Notebook: fitting a nanobody to a DUF5133 domain-containing protein from Streptomyces

The target is a DUF5133 domain-containing protein from Streptomyces, and the sequence used may be one domain of it. The binder is a nanobody of 117 residues, numbered sequentially along the chain. The binding effects described here are plausible but remain predictions only; structures and outcomes alike are computed, not measured.

Target sequence: MLPDPHTLRHHLAHFRDLRRRTLTAPHDPALRARYEDAGYTLCVLLGHRAVHRALTAAEQLVSAHRPGGPPQLAGPEAGT

Starting design: QVQLVESGGGLVQAGGSLRLSCAASGITSSIRITAWYRQDPGKQRALVARIKRDGSTYYDDSVKGRFTISRDNAKNTVHLQMNSLKPEDTAVYYCNAYERVEFELYWGQGTQVTVSS

The two are predicted to dock like this:
Amino acid sequence: MLPDPHTLRHHLAHFRDLRRRTLTAPHDPALRARYEDAGYTLCVLLGHRAVHRALTAAEQLVSAHRPGGPPQLAGPEAGT
Amino acid sequence: QVQLVESGGGLVQAGGSLRLSCAASGITSSIRITAWYRQDPGKQRALVARIKRDGSTYYDDSVKGRFTISRDNAKNTVHLQMNSLKPEDTAVYYCNAYERVEFELYWGQGTQVTVSS
Repeated sequence: MLPDPHTLRHHLAHFRDLRRRTLTAPHDPALRARYEDAGYTLCVLLGHRAVHRALTAAEQLVSAHRPGGPPQLAGPEAGT
Repeated sequence: QVQLVESGGGLVQAGGSLRLSCAASGITSSIRITAWYRQDPGKQRALVARIKRDGSTYYDDSVKGRFTISRDNAKNTVHLQMNSLKPEDTAVYYCNAYERVEFELYWGQGTQVTVSS
């Protein structure tokens, strides 16, 4: 089952924020743990094995769902 | 290459218990085992339980109160304690992990759990 666009935008924004913060504070273990959880969540949500592919797919779906893009079935699939 | 190895599946009577275990083989320092999924015949894999990096857990409503996910950080293993088993819990159970540097997902081969009436 595909995530709704609001959920997807939320998780995408959350991942990007944590990635940015981790780059500026790379030795903060609590921040790193949150970044890892966000990356995992994005991968599972989009059904891709690698975060860079999940990120690309999320960006494409956000663009397609502005506003009212078609729904698609989602599932836990490994990409490529 | 990393392989995830599930163990502890099998045949059990309804009302019984099983404990599933998942461990990674190979070079595993960057691998985090984090979740159990199951697959019913004719359906996609569905999340059963997840343990997040901060220690918080998630359970599907159908197993909440009966199943417990836990992590042994020293051994980098994850377990699923399955109590009060029902015939509806019959499925292939898969562990899931991610690689922490590049965030790649890994799946185990699966272990069959069969709950007889």

In the model, the nanobody sits on a mostly helical surface of the target. CDR3 does most of the work: binder Leu105 lies against target Tyr40, Cys43 and Arg49, Phe103 against Tyr35, Glu36 and Val51, and Tyr98 against Glu36 and Tyr40. Leu105 and Phe103 also pair backbone to backbone with target Arg49 and Val51. From CDR2, binder Arg53 forms a salt bridge with target Glu36, and Arg50 rests on Tyr40. This design is the first parent.

Trial 1 makes the replacement p.Tyr58Glu in CDR2. Tyr58 has no steady contact with the target. Predicted binding is improved, and the variant becomes the parent. Glu58 touches nothing steadily either; the one new contact is binder Arg53 resting on target Glu36. The contacts do not really explain the gain.

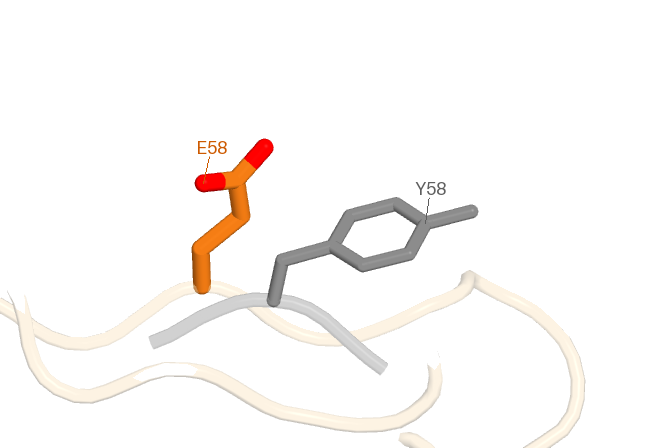
Close-up of p.Tyr58Glu, old side chain in gray and new one in orange, with no target residue (blue in these views) close enough to be drawn. The close-ups each come from a single predicted structure, whose polar contacts are dashed; the discussion ignores those that don't recur across predictions.

Trial 2 turns to CDR3 with p.Tyr98Leu. Tyr98 hydrogen-bonds to target Glu36 and lies against Glu36 and Tyr40. The replacement outperforms the parent in silico and is carried forward. Leu98 gives up the hydrogen bond but keeps both packing contacts, while the side chain of binder Arg50 now bonds to the backbone of target Asp37 and to Thr41. A compact nonpolar side chain probably suits the face of Tyr40 well enough to make the lost hydroxyl affordable.

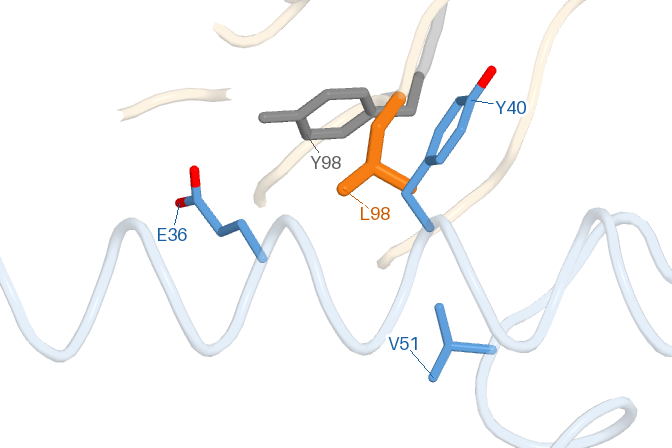
Close-up of p.Tyr98Leu with target residues Glu36, Tyr40 and Val51.

Trial 3 is p.Phe103Met, also in CDR3, where Phe103 rests on target Tyr35, Glu36 and Val51 and pairs with Val51 through its backbone. A predicted gain follows, and Met103 enters the parent. It preserves every one of those contacts, and binder Gln44 now reaches target Met1. Methionine is nonpolar like phenylalanine but more flexible, which may help it settle here.

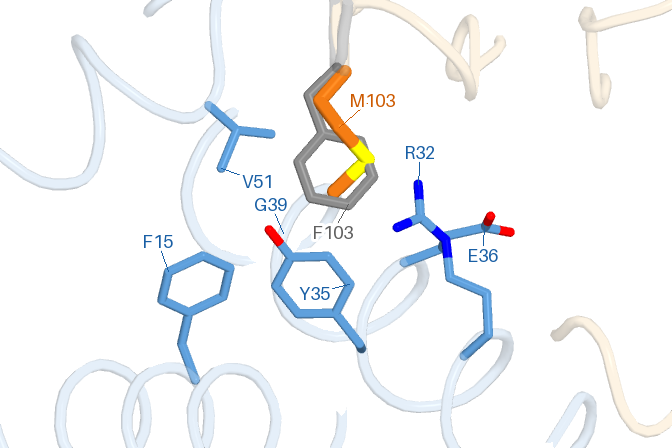
Close-up of p.Phe103Met with target residues Phe15, Arg32, Tyr35, Glu36, Gly39 and Val51.

Trial 4 tests p.Thr57Ile in CDR2, at a residue without steady target contact. Predicted binding is essentially unchanged, so the parent stays. Ile57 remains clear of the target. Nearby, the backbone of binder Asp54 bonds to target Asp37, but this brings two acids close together, a mixed change consistent with the flat result.

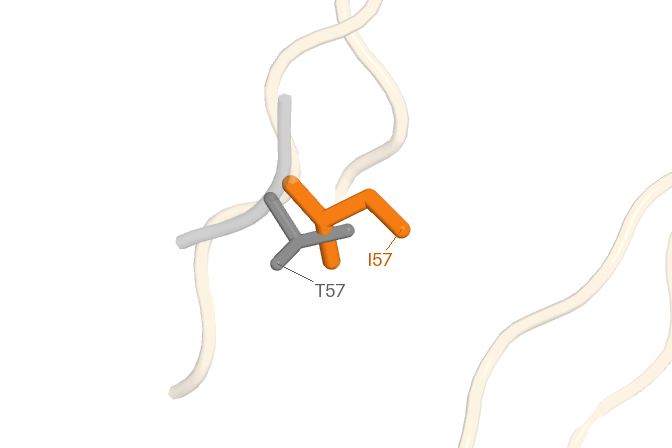
Close-up of p.Thr57Ile, with no target residue close enough to be drawn.

Trial 5 is p.Asn96Val in CDR3. Asn96 hydrogen-bonds to target Tyr40 and also lies against it. Predicted affinity decreases, and the parent is kept. Val96 still rests on Tyr40 but cannot make a side-chain hydrogen bond; binder Tyr37 forms one with Tyr40 instead, while Arg50 loses its bonds to Asp37 and Thr41. The missing polar group is a likely part of the cost.

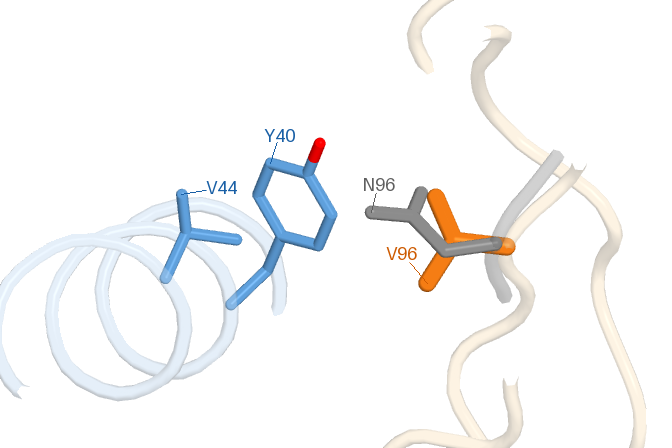
Close-up of p.Asn96Val with target residues Tyr40 and Val44.

Trial 6 places proline at the centre of CDR3, p.Leu105Pro. In the parent, Leu105 nestles against target Tyr40, Cys43, Val44 and Arg49 and pairs with Arg49 through its backbone. The replacement is computed to be strongly unfavorable, and the parent stands. The model finds no dependable placement, so new contacts cannot be read. Proline's rigid ring probably disturbs a position that relies on its backbone as well as its side chain.

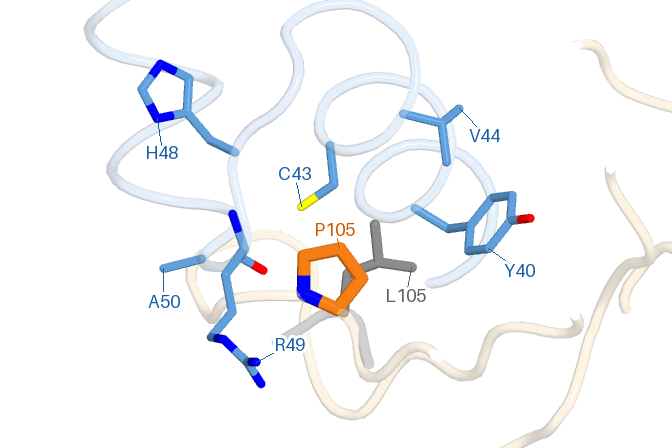
Close-up of p.Leu105Pro, the variant laid onto the earlier design's pose, with target residues Tyr40, Cys43, Val44, His48, Arg49 and Ala50.

Trial 7 puts proline in CDR1, p.Ala35Pro. Ala35 only grazes target Tyr40. Predicted binding is greatly reduced, and the parent remains. Pro35 grazes Tyr40 just as lightly, but binder Arg50 loses its bonds to Asp37 and Thr41, and the backbone of Arg53 lets go of Asp37. The harm may therefore come through a stiffened loop rather than through direct contact.

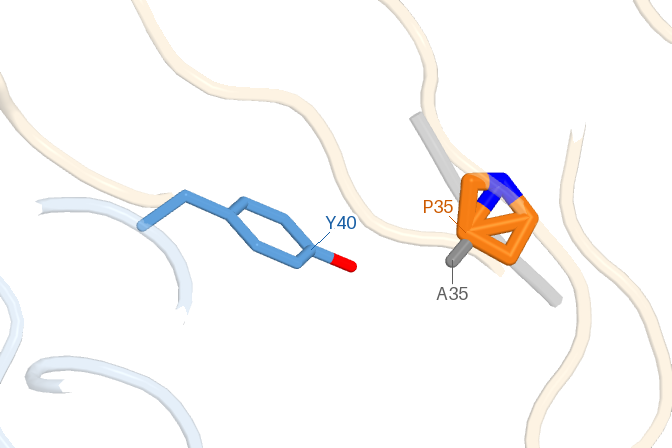
Close-up of p.Ala35Pro with target residue Tyr40.

Trial 8 combines p.Thr34Met, p.Arg53Lys and p.Tyr106Gln. Thr34 rests on target Tyr40; Arg53 lies against Ala33 and Asp37, with a salt bridge to Glu36 and a backbone bond to Asp37; Tyr106 covers Arg49. The trio underperforms the parent in silico and is dropped. Met34 and Lys53 hold no steady contact, whereas Gln106 hydrogen-bonds to Arg49. Binder Arg32 picks up a salt bridge with Asp37, evidently without making up the difference. The loss cannot be assigned to any single replacement.

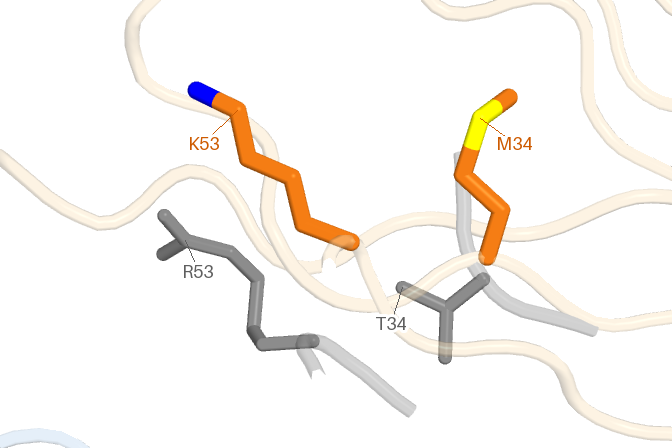
Close-up of p.Arg53Lys and p.Thr34Met, the old binder laid onto the new pose, with no target residue close enough to be drawn.

Trial 9 returns to the leucine that contacts Tyr40, Cys43, Val44 and Arg49, now as p.Leu105Tyr. A large predicted loss results, and the parent is retained. Tyr105 keeps the backbone pairing and most of the packing but leaves Val44, and binder Arg53 ends up near target Arg32, where like charges repel. The bulkier ring probably fits this spot poorly.

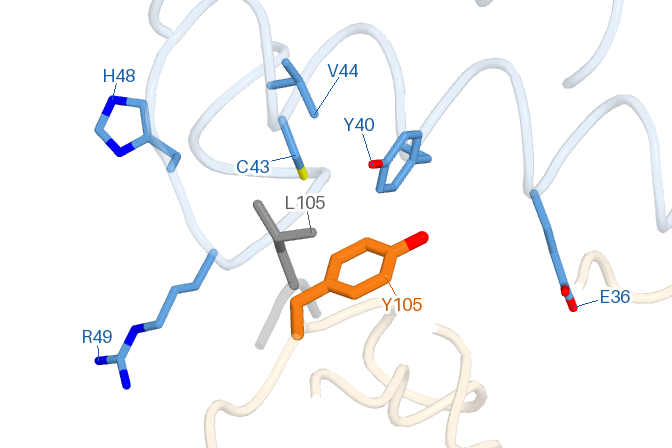
Close-up of p.Leu105Tyr with target residues Glu36, Tyr40, Cys43, Val44, His48 and Arg49.

Trial 10 is p.Leu105Trp, replacing the same leucine and its same contacts. Predicted affinity again decreases sharply; the parent does not change. Trp105 reaches Gly39 and Val51 and keeps Tyr40, Cys43 and the backbone pairing, but no longer rests on Val44 or Arg49. Binder Thr34 and Gln44 also lose their packing on Tyr40 and Met1. More surface touched is not better here, probably because the side chain is too large.

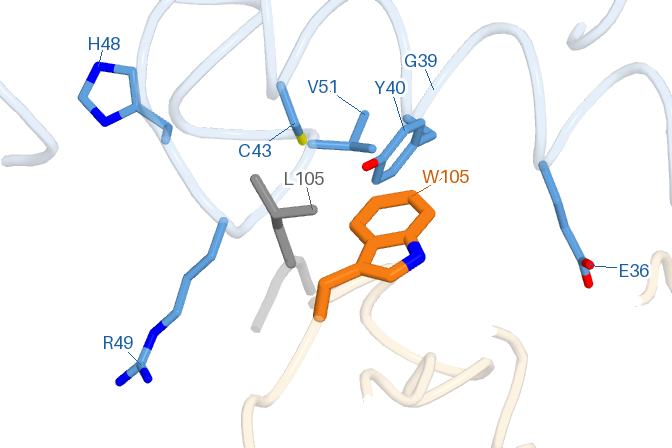
Close-up of p.Leu105Trp with target residues Glu36, Gly39, Tyr40, Cys43, His48, Arg49 and Val51.

Trial 11 is p.Leu105Asn, exchanging that nonpolar side chain for a smaller, polar one. It is computed to be far less favorable than the parent, which stays in place. No reliable pose emerges, so its contacts remain unknown. Asparagine is a poor nonpolar partner for Tyr40, Cys43 and Val44, a plausible reason for the drop.

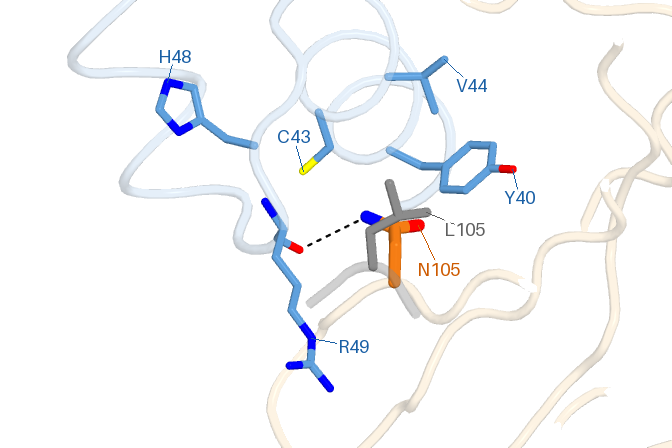
Close-up of p.Leu105Asn with target residues Tyr40, Cys43, Val44, His48 and Arg49.

Trial 12 tries p.Leu98Asn, where Leu98 lies against target Glu36 and Tyr40. Predicted binding falls steeply, and the parent holds. Here too the model gives no trustworthy placement. Asparagine offers less nonpolar surface to Tyr40, which probably matters.

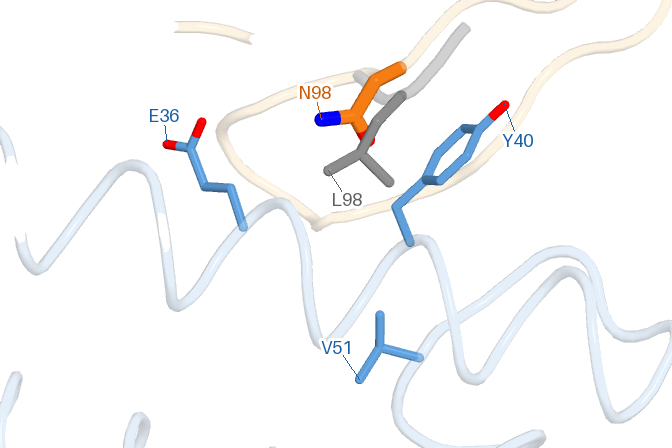
Close-up of p.Leu98Asn with target residues Glu36, Tyr40 and Val51.

Trial 13 makes p.Arg53Lys alone. Arg53 bridges to target Glu36, rests on Ala33 and Asp37, and bonds to Asp37 through its backbone. Predicted binding is about level with the parent, which is not replaced. Lys53 keeps Ala33 and the backbone bond but not the salt bridge, which binder Arg32 now makes with Glu36 instead. That substitution of one positive charge for another may explain the balance.

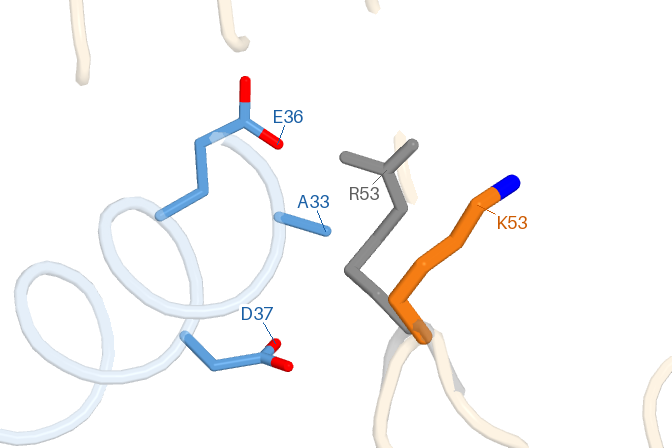
Close-up of p.Arg53Lys with target residues Ala33, Glu36 and Asp37.

Trial 14 joins p.Arg50Glu, p.Lys52Pro and p.Glu104Asp. Arg50 has a salt bridge to target Asp37 and contacts with Tyr40 and Thr41; Lys52 rests on Asp37, and Glu104 on Ala50. Together they bring a large predicted loss, and the parent is unchanged. The pose is too uncertain to read. Replacing two positive charges near Asp37, one of them with an acid, likely hurts, though the shares cannot be separated.

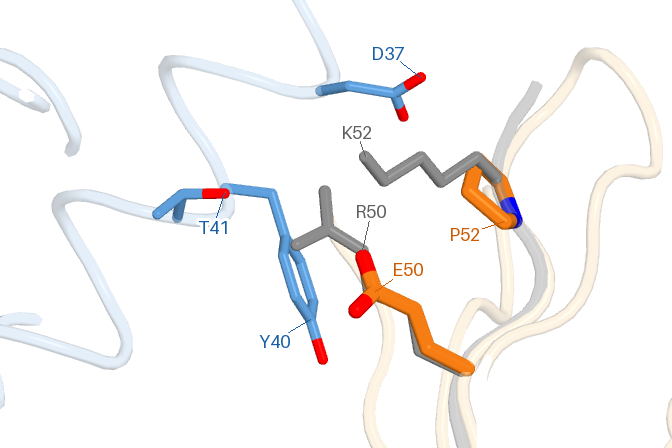
Close-up of p.Arg50Glu and p.Lys52Pro, the variant laid onto the earlier design's pose, with target residues Asp37, Tyr40 and Thr41.

Trial 15 combines p.Arg53Ser, p.Thr57Ile and p.Arg100Ser. Arg53 has the contacts listed in trial 13, Thr57 has none, and Arg100 rests on target Glu36 while its backbone bonds to Arg32. Predicted affinity increases, and the triple variant becomes the parent. Ser53 keeps Ala33 and the backbone bond to Asp37 and hydrogen-bonds to Glu36; Ser100 keeps both of Arg100's contacts. Binder Arg32 now bridges to Glu36, which may make the arginine at 53 dispensable. Credit stays shared, although isoleucine at 57 is neutral by itself in trial 4.

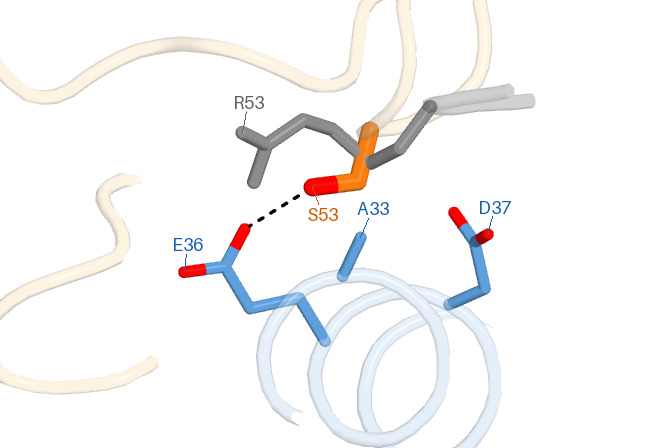
Close-up of p.Arg53Ser with target residues Ala33, Glu36 and Asp37.

Trial 16 tests p.Leu98Trp against this new parent, in which Leu98 still lies on target Glu36 and Tyr40. Predicted binding is much reduced, and the parent is kept. Trp98 adds a hydrogen bond to Glu36 and reaches Gly39 and Cys43, yet Ser53 loses its bond to Glu36 and Met103 its packing there. The large ring probably crowds its neighbours.

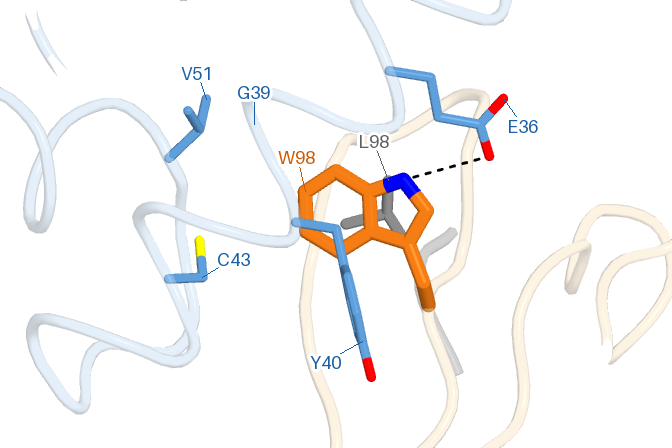
Close-up of p.Leu98Trp with target residues Glu36, Gly39, Tyr40, Cys43 and Val51.

The best design overall is the one from trial 15, predicted to bind far better than the starting design. It carries Ser53, Ile57, Glu58, Leu98, Ser100 and Met103.

Final design: QVQLVESGGGLVQAGGSLRLSCAASGITSSIRITAWYRQDPGKQRALVARIKSDGSIEYDDSVKGRFTISRDNAKNTVHLQMNSLKPEDTAVYYCNALESVEMELYWGQGTQVTVSS

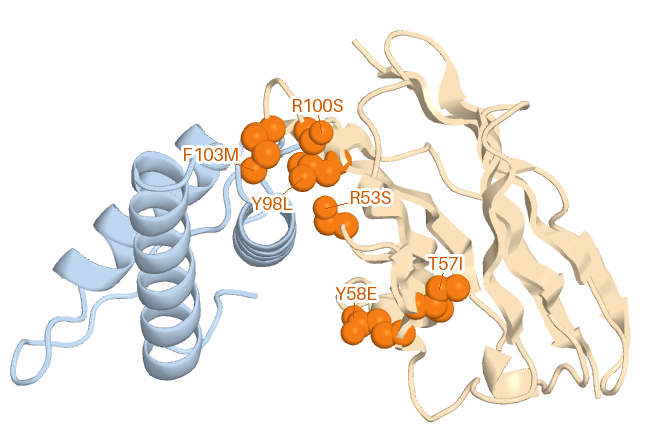
The whole final complex, target in pale blue and binder in pale orange, with the side chains that differ from the start as orange spheres.

What the predictions favor is a snug nonpolar core in CDR3, centred on target Tyr40. Position 105 calls for leucine: proline, tyrosine, tryptophan and asparagine all cost heavily. Position 98 also favors leucine, over tyrosine and far over asparagine or tryptophan, so size and polarity both matter. Position 103 needs a nonpolar side chain, with methionine ahead of phenylalanine. At 96, asparagine is preferred to valine, probably for its hydrogen bond to Tyr40. Around target Glu36 and Asp37, positive or hydrogen-bonding groups fit: arginine and lysine are equivalent at 53, and serine is accepted there alongside other changes, with binder Arg32 facing Glu36. Keeping Arg50 and Lys52 looks prudent, though they were only changed together. Proline is best avoided at 35 and 105, and so is extra bulk at 98 and 105, even where it adds contacts. Away from the contact surface, glutamate at 58 is favored for reasons the model leaves open.